Scientist: The target is a B5 domain-containing protein, possibly just one domain of it, and the binder is an antibody Fv.

Target: MHKLPSITPQKVIRILERKGFVVDRAKGSHRIYYHSKGGRRVVIPYHRKDLPKGTLMEILKQASIDKEELVKLL

Starting design: VH: QVQLVQSGAEVKKPGASVKVSCKASGYDFTRLIIHWVRQAPGQGLEWMGYIFAINGYASYHQNFKDRVTMTRDTSISTAYMELSRLRSDDTAVYYCARIYSNYEKDEYSVIWGQGTTVTVSS VL: DIVMSQSPSSLSASVGDRVTITCKSSQSLYEPQVDSDFLAWYQQKPGKSPKLLIYWADDRASGVPDRFSGSGSGTDFTLTISSLQPEDFATYYCQQYDRKWTFGQGTKLEIK

Folding the sequences together gives this model.
């Protein structure tokens, strides 16, 4: 199976947008994205550093994106 | 400058339909979620639903879902709300609104249209 | 659907008074990932669009005077105006905004 990559919030945001998520709100350094269908919510920290792996895994879980799909969308 | 500009006032008879427009300017329309809210004279704010500008997916409050249709035209950055089978108690000011959030800066505001008065009378 | 209930429905007060308006939601509005609540307060004057005062329960919107403050978490929220000014006589609404929106029924603040 694929290794979890080191990626920035900006790269994850581009993937979320391609998957139909739209930013709706911000709180501090966090941005809240909602999927256009079904209203799935994803909360993502917005900064320039690579996401901690645990944070990335939680974002992928919220977005229903597995590691294999993430790698293909990079 | 970020703006939502709505169409002008309408007078309708019971049983007719009304279609209110909401033109967005000042940023990428396809990134918007447009909400519709109405307010009858002397009454509170009543949320009607929203539409995602990117793909036209809409979700309606149950009180309106059999009479309301929300659409958009991305080529002119405009959202629409159409309410059919109008009754006298549909007389209200209809607002479009959206949350503005600059995800590169910690900015937050709600942008409201100026409102569109719809009067339903015999 | 989330129901939002405001109290009181109307309130009479004098310039300089401290005013408190409460809002209850039928479900918790708390989001652990941001340690904040999907709760806003609006001011509306006759013939005008609503004006955002408070978001995330206690964050003041740009240009809103310091006399306006929000507090609370979960299901119980409060808007406080610490010293009323003549321009503060208006109707106030709480709102939950977790994807869908629900407004409280409003609190009309009148001059005594």
């Amino acid at each position: 199976m694929h290794k979890l990559p080191s990626i920035t919030p900006q790269k994850v945001i581009r993937i979320l947008e391609r998957k139909g998520f739209v930013v709706d709100r911000a709180k501090g350094s966090h941005r809240i994205y909602y999927h256009s269908k079904g209203g799935r919510r994803v909360v993502i920290p917005y900064h320039r550093k690579d996401l901690p792996k645990g944070t990335l895994m939680e974002i992928l879980k919220q977005a229903s994106i597995d590691k294999e799909e993430l790698v293909k969308l990079l | 400058q970020v703006q939502l500009v709505q169409s002008g006032a309408e007078v309708k008879k019971p049983g007719a339909s009304v279609k209110v427009s909401c033109k967005a300017s000042g940023y990428d329309f396809t990134r918007l979620i447009i909400h519709w809210v109405r307010q009858a004279p002397g009454q509170g704010l009543e949320w009607m639903g929203y539409i995602f500008a990117i793909n036209g997916y809409a979700s309606y409050h149950q009180n309106f879902k059999d009479r309301v249709t929300m659409t958009r035209d991305t080529s002119i950055s405009t959202a629409y709300m159409e309410l059919s089978r109008l009754r006298s108690d549909d007389t209200a000011v209809y607002y479009c609104a959206r949350i503005y959030s600059n995800y590169e800066k910690d900015e937050y505001s709600v942008i409201w249209g100026q409102g569109t008065t719809v009067t339903v009378s015999s | 659907d989330i129901v939002m209930s405001q109290s009181p429905s109307s309130l009479s007060a004098s310039v300089g008074d401290r005013v408190t308006i409460t809002c209850k939601s039928s479900q918790s509005l708390y989001e652990p990932q941001v340690d904040s609540d999907f709760l806003a307060w609006y001011q509306q004057k006759p013939g005008k669009s609503p004006k955002l005062l408070i978001y995330w329960a206690d964050d003041r919107a740009s240009g809103v005077p310091d006399r306006f403050s929000g507090s609370g978490s979960g299901t119980d929220f409060t808007l406080t105006i610490s010293s009323l000014q003549p321009e503060d006589f208006a109707t106030y609404y709480c709102q939950q905004y977790d994807r869908k929106w629900t407004f409280g029924q409003g609190t009309k603040l009148e001059i005594k």

Where does the antibody sit?

Colleague: Mainly on the target's strands, where basic R25, K27 and R41 lie among V22, I32, Y34 and V43. Numbering runs sequentially along each chain, not by an antibody scheme. All structures and binding outcomes here are computed predictions, not measurements.

Scientist: Light R99, in CDR-L3, rests against target Y34 and G39 and hydrogen-bonds to the target backbone at G38 and G39. How does R99S look for binding?

Colleague: Unremarkable, with predicted binding about unchanged, so the start remains the baseline. Serine makes no lasting contact, while heavy F52 picks up target Y34. The arginine's contacts seem dispensable.

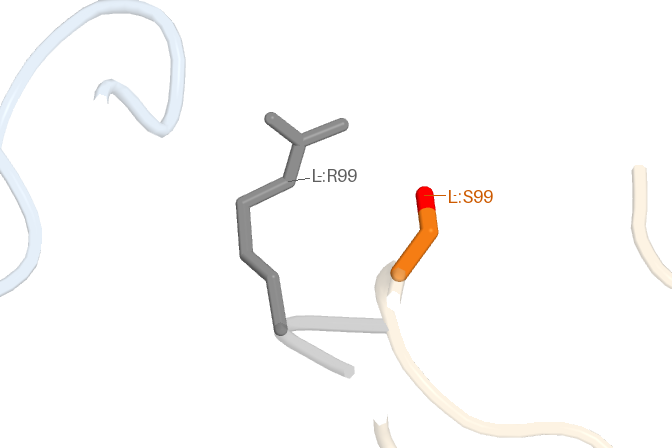
Light R99S, with the old binder laid onto the new pose, shows the old side chain gray and the new orange, with no target residue (otherwise blue) close enough to draw. Only one of the repeated predictions is pictured each time, with dashes for its possible hydrogen bonds; the text goes by what most predictions agree on, which may be fewer bonds.

Scientist: Light V34, in CDR-L1, sits against target K27 and H30. How does V34N affect the thermodynamic favourability of binding?

Colleague: It is predicted to go down, so valine stays. This candidate cannot be placed reliably, so its contacts offer no explanation.

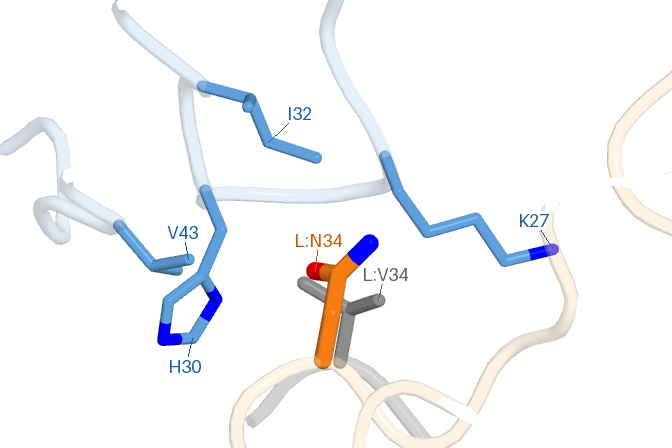
Light V34N is shown with target K27, H30, I32 and V43.

Scientist: Heavy R31, in CDR-H1, forms a salt bridge with target E17. Is the R31M candidate a poorer binder than the baseline?

Colleague: No, it is modelled as equivalent, and arginine stays. Methionine only grazes target V22 and V23, and heavy F52 gains target Y34. The bridge probably adds little.

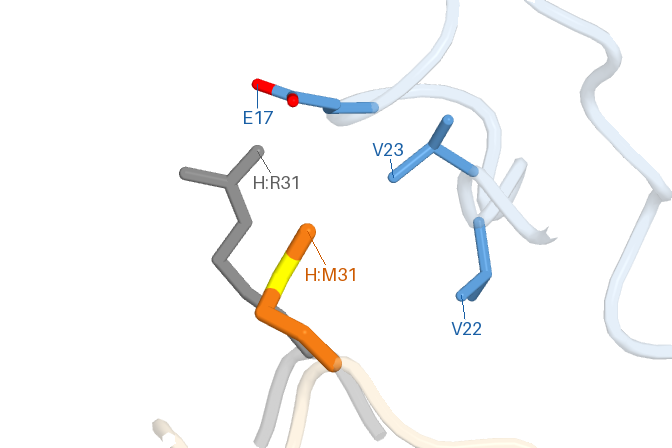
Heavy R31M is shown with target E17, V22 and V23.

Scientist: Back at light R99, beside target Y34, G38 and G39, can you tell me whether reversing the charge with R99D weakens binding?

Colleague: The prediction is no weaker, just equivalent, so the baseline holds. Aspartate touches and hydrogen-bonds to target Y34, and the light D98 backbone bonds to target R25. With positive, neutral and negative residues faring alike, charge seems unimportant here.

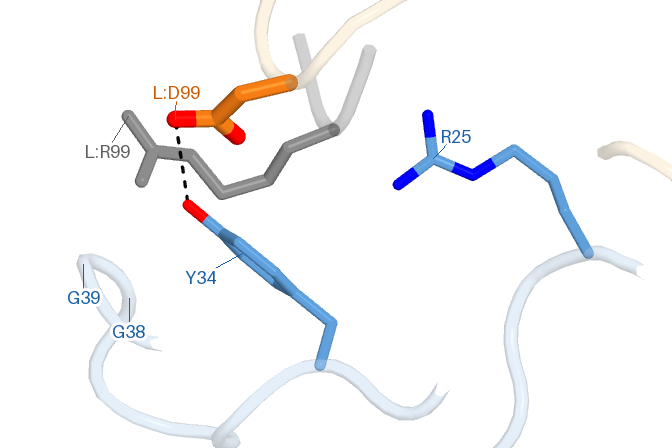
Light R99D is shown with target R25, Y34, G38 and G39.

Scientist: Light E31, in CDR-L1, makes a salt bridge with target R41. What would you anticipate from E31L?

Colleague: An improvement in predicted binding, making this the baseline. Leucine lies against target R41 and V43, though light Q33 loses its hydrogen bond to target Q62 and light F38 leaves target I32. Covering the valine and the arginine's hydrocarbon stem may be worth more than a charge pair competing with water.

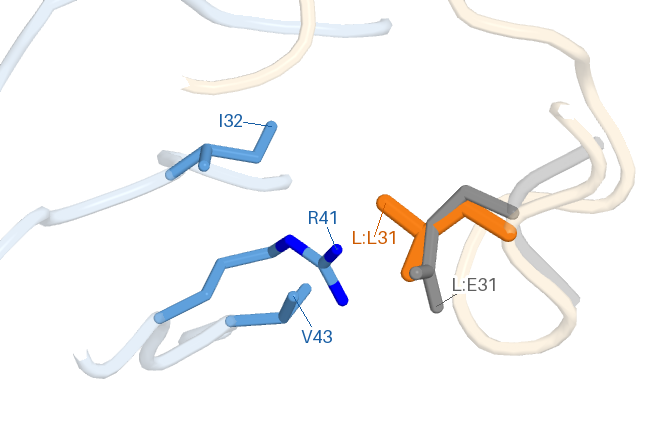
Light E31L is shown with target I32, R41 and V43.

Scientist: Light W56, in CDR-L2, covers target R25, A26, K27 and I32 and hydrogen-bonds to that alanine's backbone. How does W56E look?

Colleague: Poor; computed binding deteriorates, and tryptophan stays. Glutamate touches only target K27. Heavy S101 takes up a bond to target A26, but light L31 loses target V43 and light F38 trades target R41 for I32. A complementary charge apparently cannot replace the broad ring.

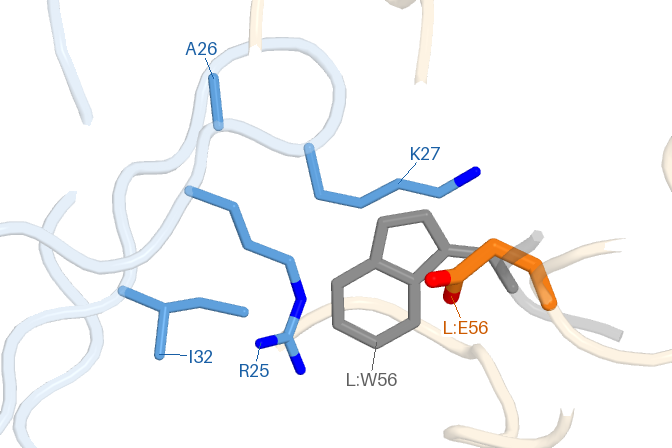
Light W56E is shown with target R25, A26, K27 and I32.

Scientist: Light L31 now lies against target R41 and V43. What does L31D do to the favourability of binding?

Colleague: It goes down in the prediction, so leucine is kept. Aspartate restores the salt bridge to target R41, and light Q33 again bonds to target Q62. Both acids make these contacts and both trail leucine, suggesting that nonpolar coverage matters more here.

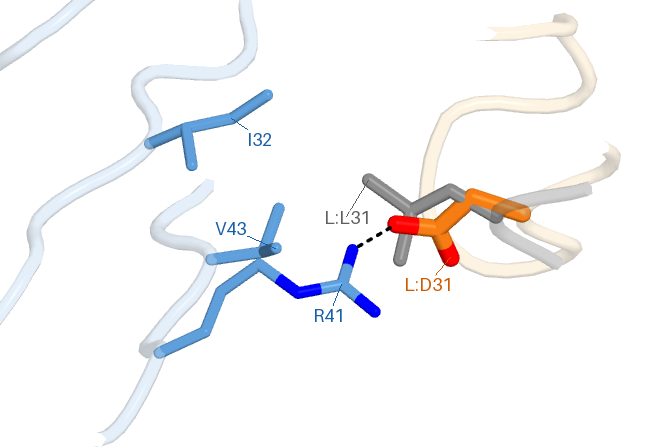
Light L31D is shown with target I32, R41 and V43.

Scientist: Light D98, in CDR-L3, hydrogen-bonds to target Y34 and forms a salt bridge with target R41. Is the D98L candidate a poorer binder?

Colleague: Yes, it is predicted to be poorer, and aspartate stays. Leucine gives up both interactions, making only a hydrogen bond from its backbone to target R41. Light L31 loses target V43, and light Y97 its backbone bond to target R25. This position probably needs a carboxylate, even though light position 31 prefers leucine beside the same arginine.

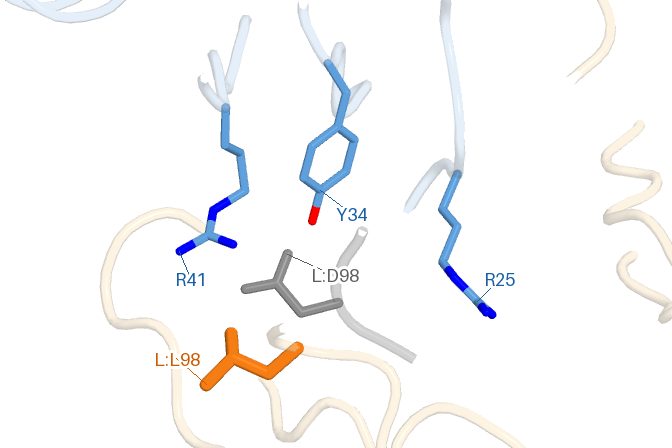
Light D98L is shown with target R25, Y34 and R41.

Scientist: Light F38, in CDR-L1, presses against target R25 and R41. I wonder whether F38V makes a weaker binder.

Colleague: Yes, weaker as modelled, so phenylalanine remains. Valine scarcely reaches target R25. Light D98 gains a salt bridge to that arginine, but heavy I33 loses target V22 and light L31 loses target V43. The ring likely spans a gap between the arginines that valine cannot fill.

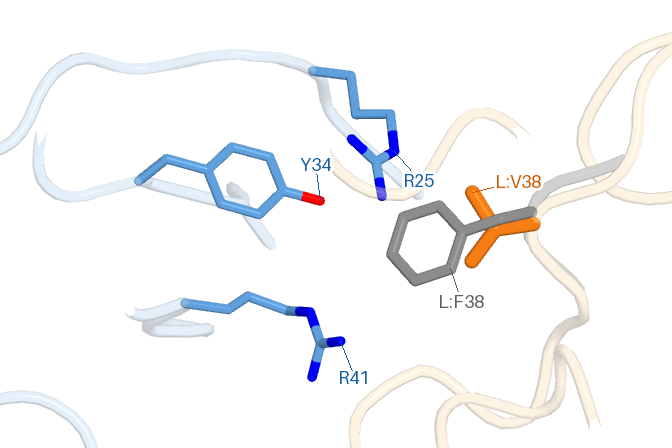
Light F38V is shown with target R25, Y34 and R41.

Scientist: Heavy Y108, in CDR-H3, also leans on target R25. What outcome would you expect from Y108L?

Colleague: A predicted improvement, and the substitution joins the baseline. Leucine only brushes target R25, but heavy S101 bonds to the target D24 backbone, heavy Y103 meets target A26, and the light D98 backbone bonds to target R25. The smaller side chain may let the surrounding loops settle closer.

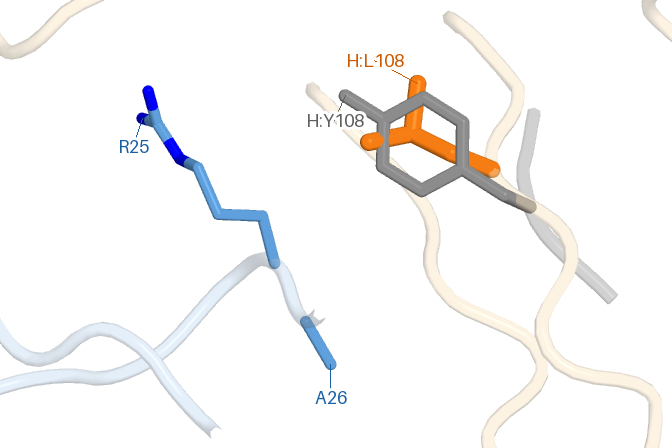
Heavy Y108L is shown with target R25 and A26.

Scientist: Heavy Y57, in CDR-H2, lies along the target loop at S36 and K37. How does Y57Q look for binding?

Colleague: Unremarkable; expected binding is about the same, and tyrosine stays. Glutamine touches the same pair, so a ring seems unnecessary. Elsewhere, heavy I33 gains target D24 and heavy R31 loses its bridge to target E17.

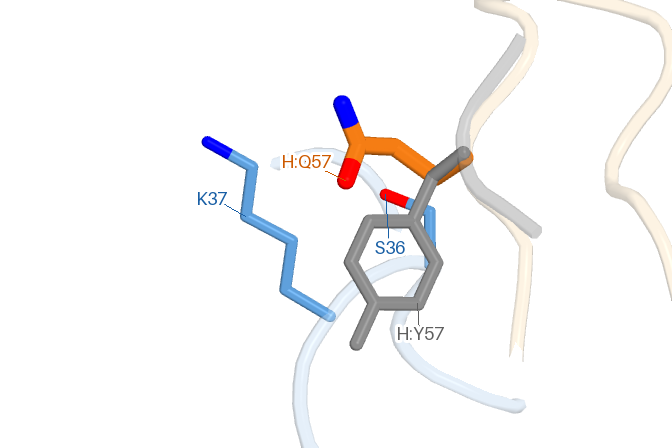
Heavy Y57Q is shown with target S36 and K37.

Scientist: Light V34 still contacts target K27 and H30. How is the favourability of binding affected by V34T?

Colleague: It is computed to be essentially unaffected, and the baseline stands. Threonine keeps both contacts, while light L31 gains target I32. Threonine shares valine's branched shape and asparagine does not, so shape may count for more than polarity.

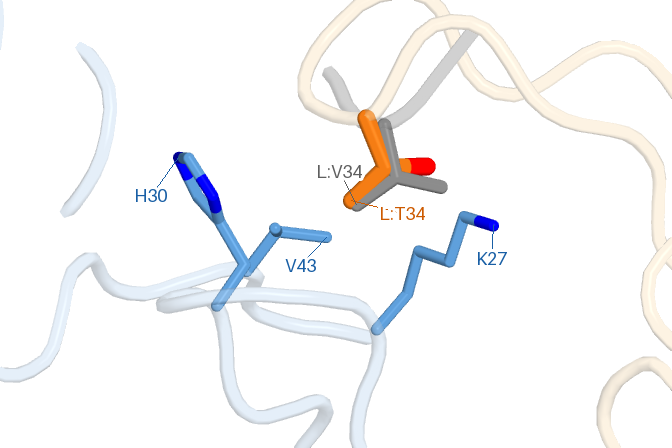
Light V34T is shown with target K27, H30 and V43.

Scientist: Heavy I33, in CDR-H1, nestles against target V22. Does the I33A candidate bind more poorly than the baseline?

Colleague: Yes, by prediction, so isoleucine is retained. Alanine has no persistent contact. Heavy S101 gains contacts with target R25 and A26, but heavy R31, F52 and I99 lose target E17, H35 and D24, respectively. Isoleucine's bulk probably both covers the valine and steadies nearby loops.

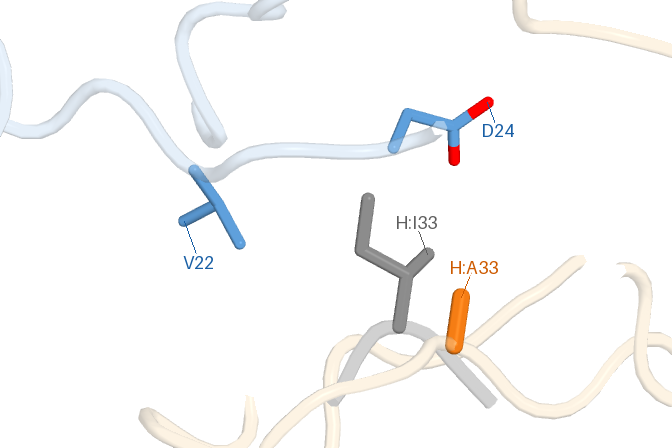
Heavy I33A is shown with target V22 and D24.

Scientist: Returning to heavy Y57, against target S36 and K37, might removing its hydroxyl with Y57F weaken binding?

Colleague: Modelled binding is not weaker, just equivalent, and the substitution is not carried forward. Phenylalanine keeps both contacts. As with glutamine, simply reaching this loop may be enough.

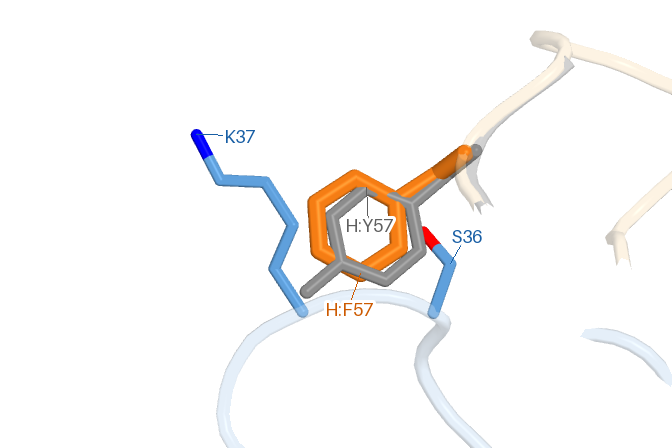
Heavy Y57F is shown with target S36 and K37.

Scientist: Light Y97, in CDR-L3, rests on target R25 and hydrogen-bonds to it through its own backbone. What would you anticipate from Y97N?

Colleague: An improvement in computed binding, giving a new baseline. Asparagine keeps the backbone bond and adds a side-chain hydrogen bond to target R25. Heavy S101 also meets that arginine and shifts its bond from the backbone of target D24 to that of A26, which light W56 releases. A compact acceptor plausibly suits the arginine's charged tip better than a ring, though the rearrangement may contribute.

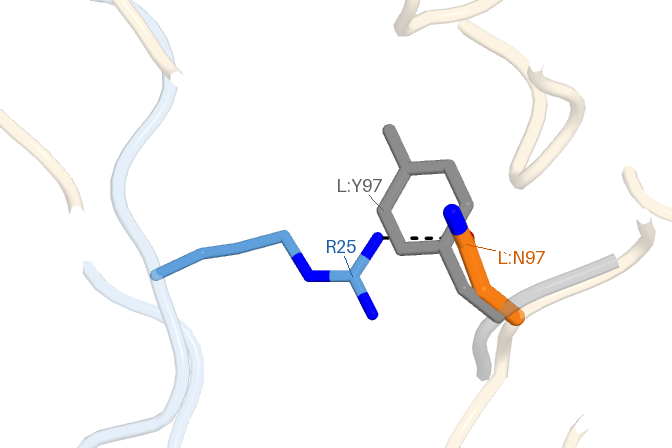
Light Y97N is shown with target R25.

Scientist: Heavy D106, in CDR-H3, hydrogen-bonds to the backbone of target G28, in a loop. How does D106N look?

Colleague: Unremarkable, with predicted binding much the same, so aspartate stays. Asparagine keeps the bond, and light W56 regains its bond to target A26. The contact apparently needs no charge.

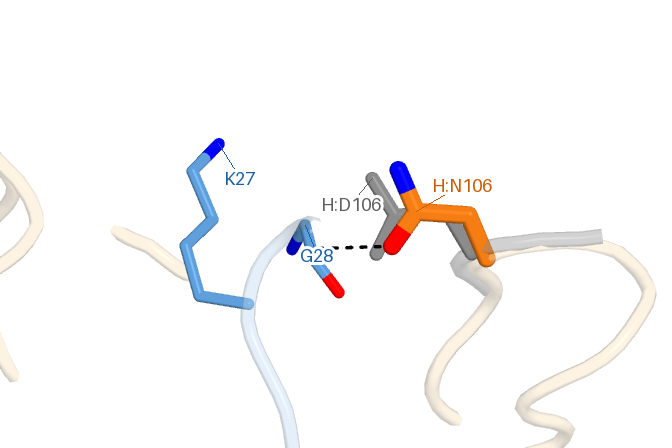
Heavy D106N is shown with target K27 and G28.

Scientist: Which candidate is best overall?

Colleague: The one carrying light E31L, heavy Y108L and light Y97N. It is predicted to bind far better than the start, with a confidently modelled interface.

Final design: VH: QVQLVQSGAEVKKPGASVKVSCKASGYDFTRLIIHWVRQAPGQGLEWMGYIFAINGYASYHQNFKDRVTMTRDTSISTAYMELSRLRSDDTAVYYCARIYSNYEKDELSVIWGQGTTVTVSS VL: DIVMSQSPSSLSASVGDRVTITCKSSQSLYLPQVDSDFLAWYQQKPGKSPKLLIYWADDRASGVPDRFSGSGSGTDFTLTISSLQPEDFATYYCQQNDRKWTFGQGTKLEIK

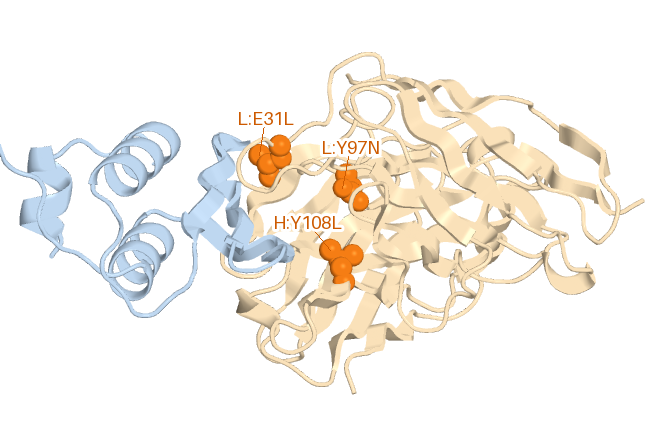
The whole final complex shows the target pale blue and the binder pale orange, with side chains that differ from the start as orange spheres.

Scientist: What does this target want from a binder?

Colleague: The predictions favor an interface built around target R25 and R41, with large aromatics at light 38 and 56, asparagine accepting a hydrogen bond at light 97, and aspartate at light 98. They favor aliphatic bulk at light 31 and heavy 33, covering target V43 and V22, leucine over tyrosine at heavy 108, and a small branched residue at light 34. Light 99 and heavy 31, 57 and 106 tolerate the substitutions tried.

They argue against shrinking light F38 or heavy I33, and against asparagine at light 34 or leucine at light 98. Although the site is basic, acids at light 31 and 56 are predicted to bind less well than side chains that cover its nonpolar surface.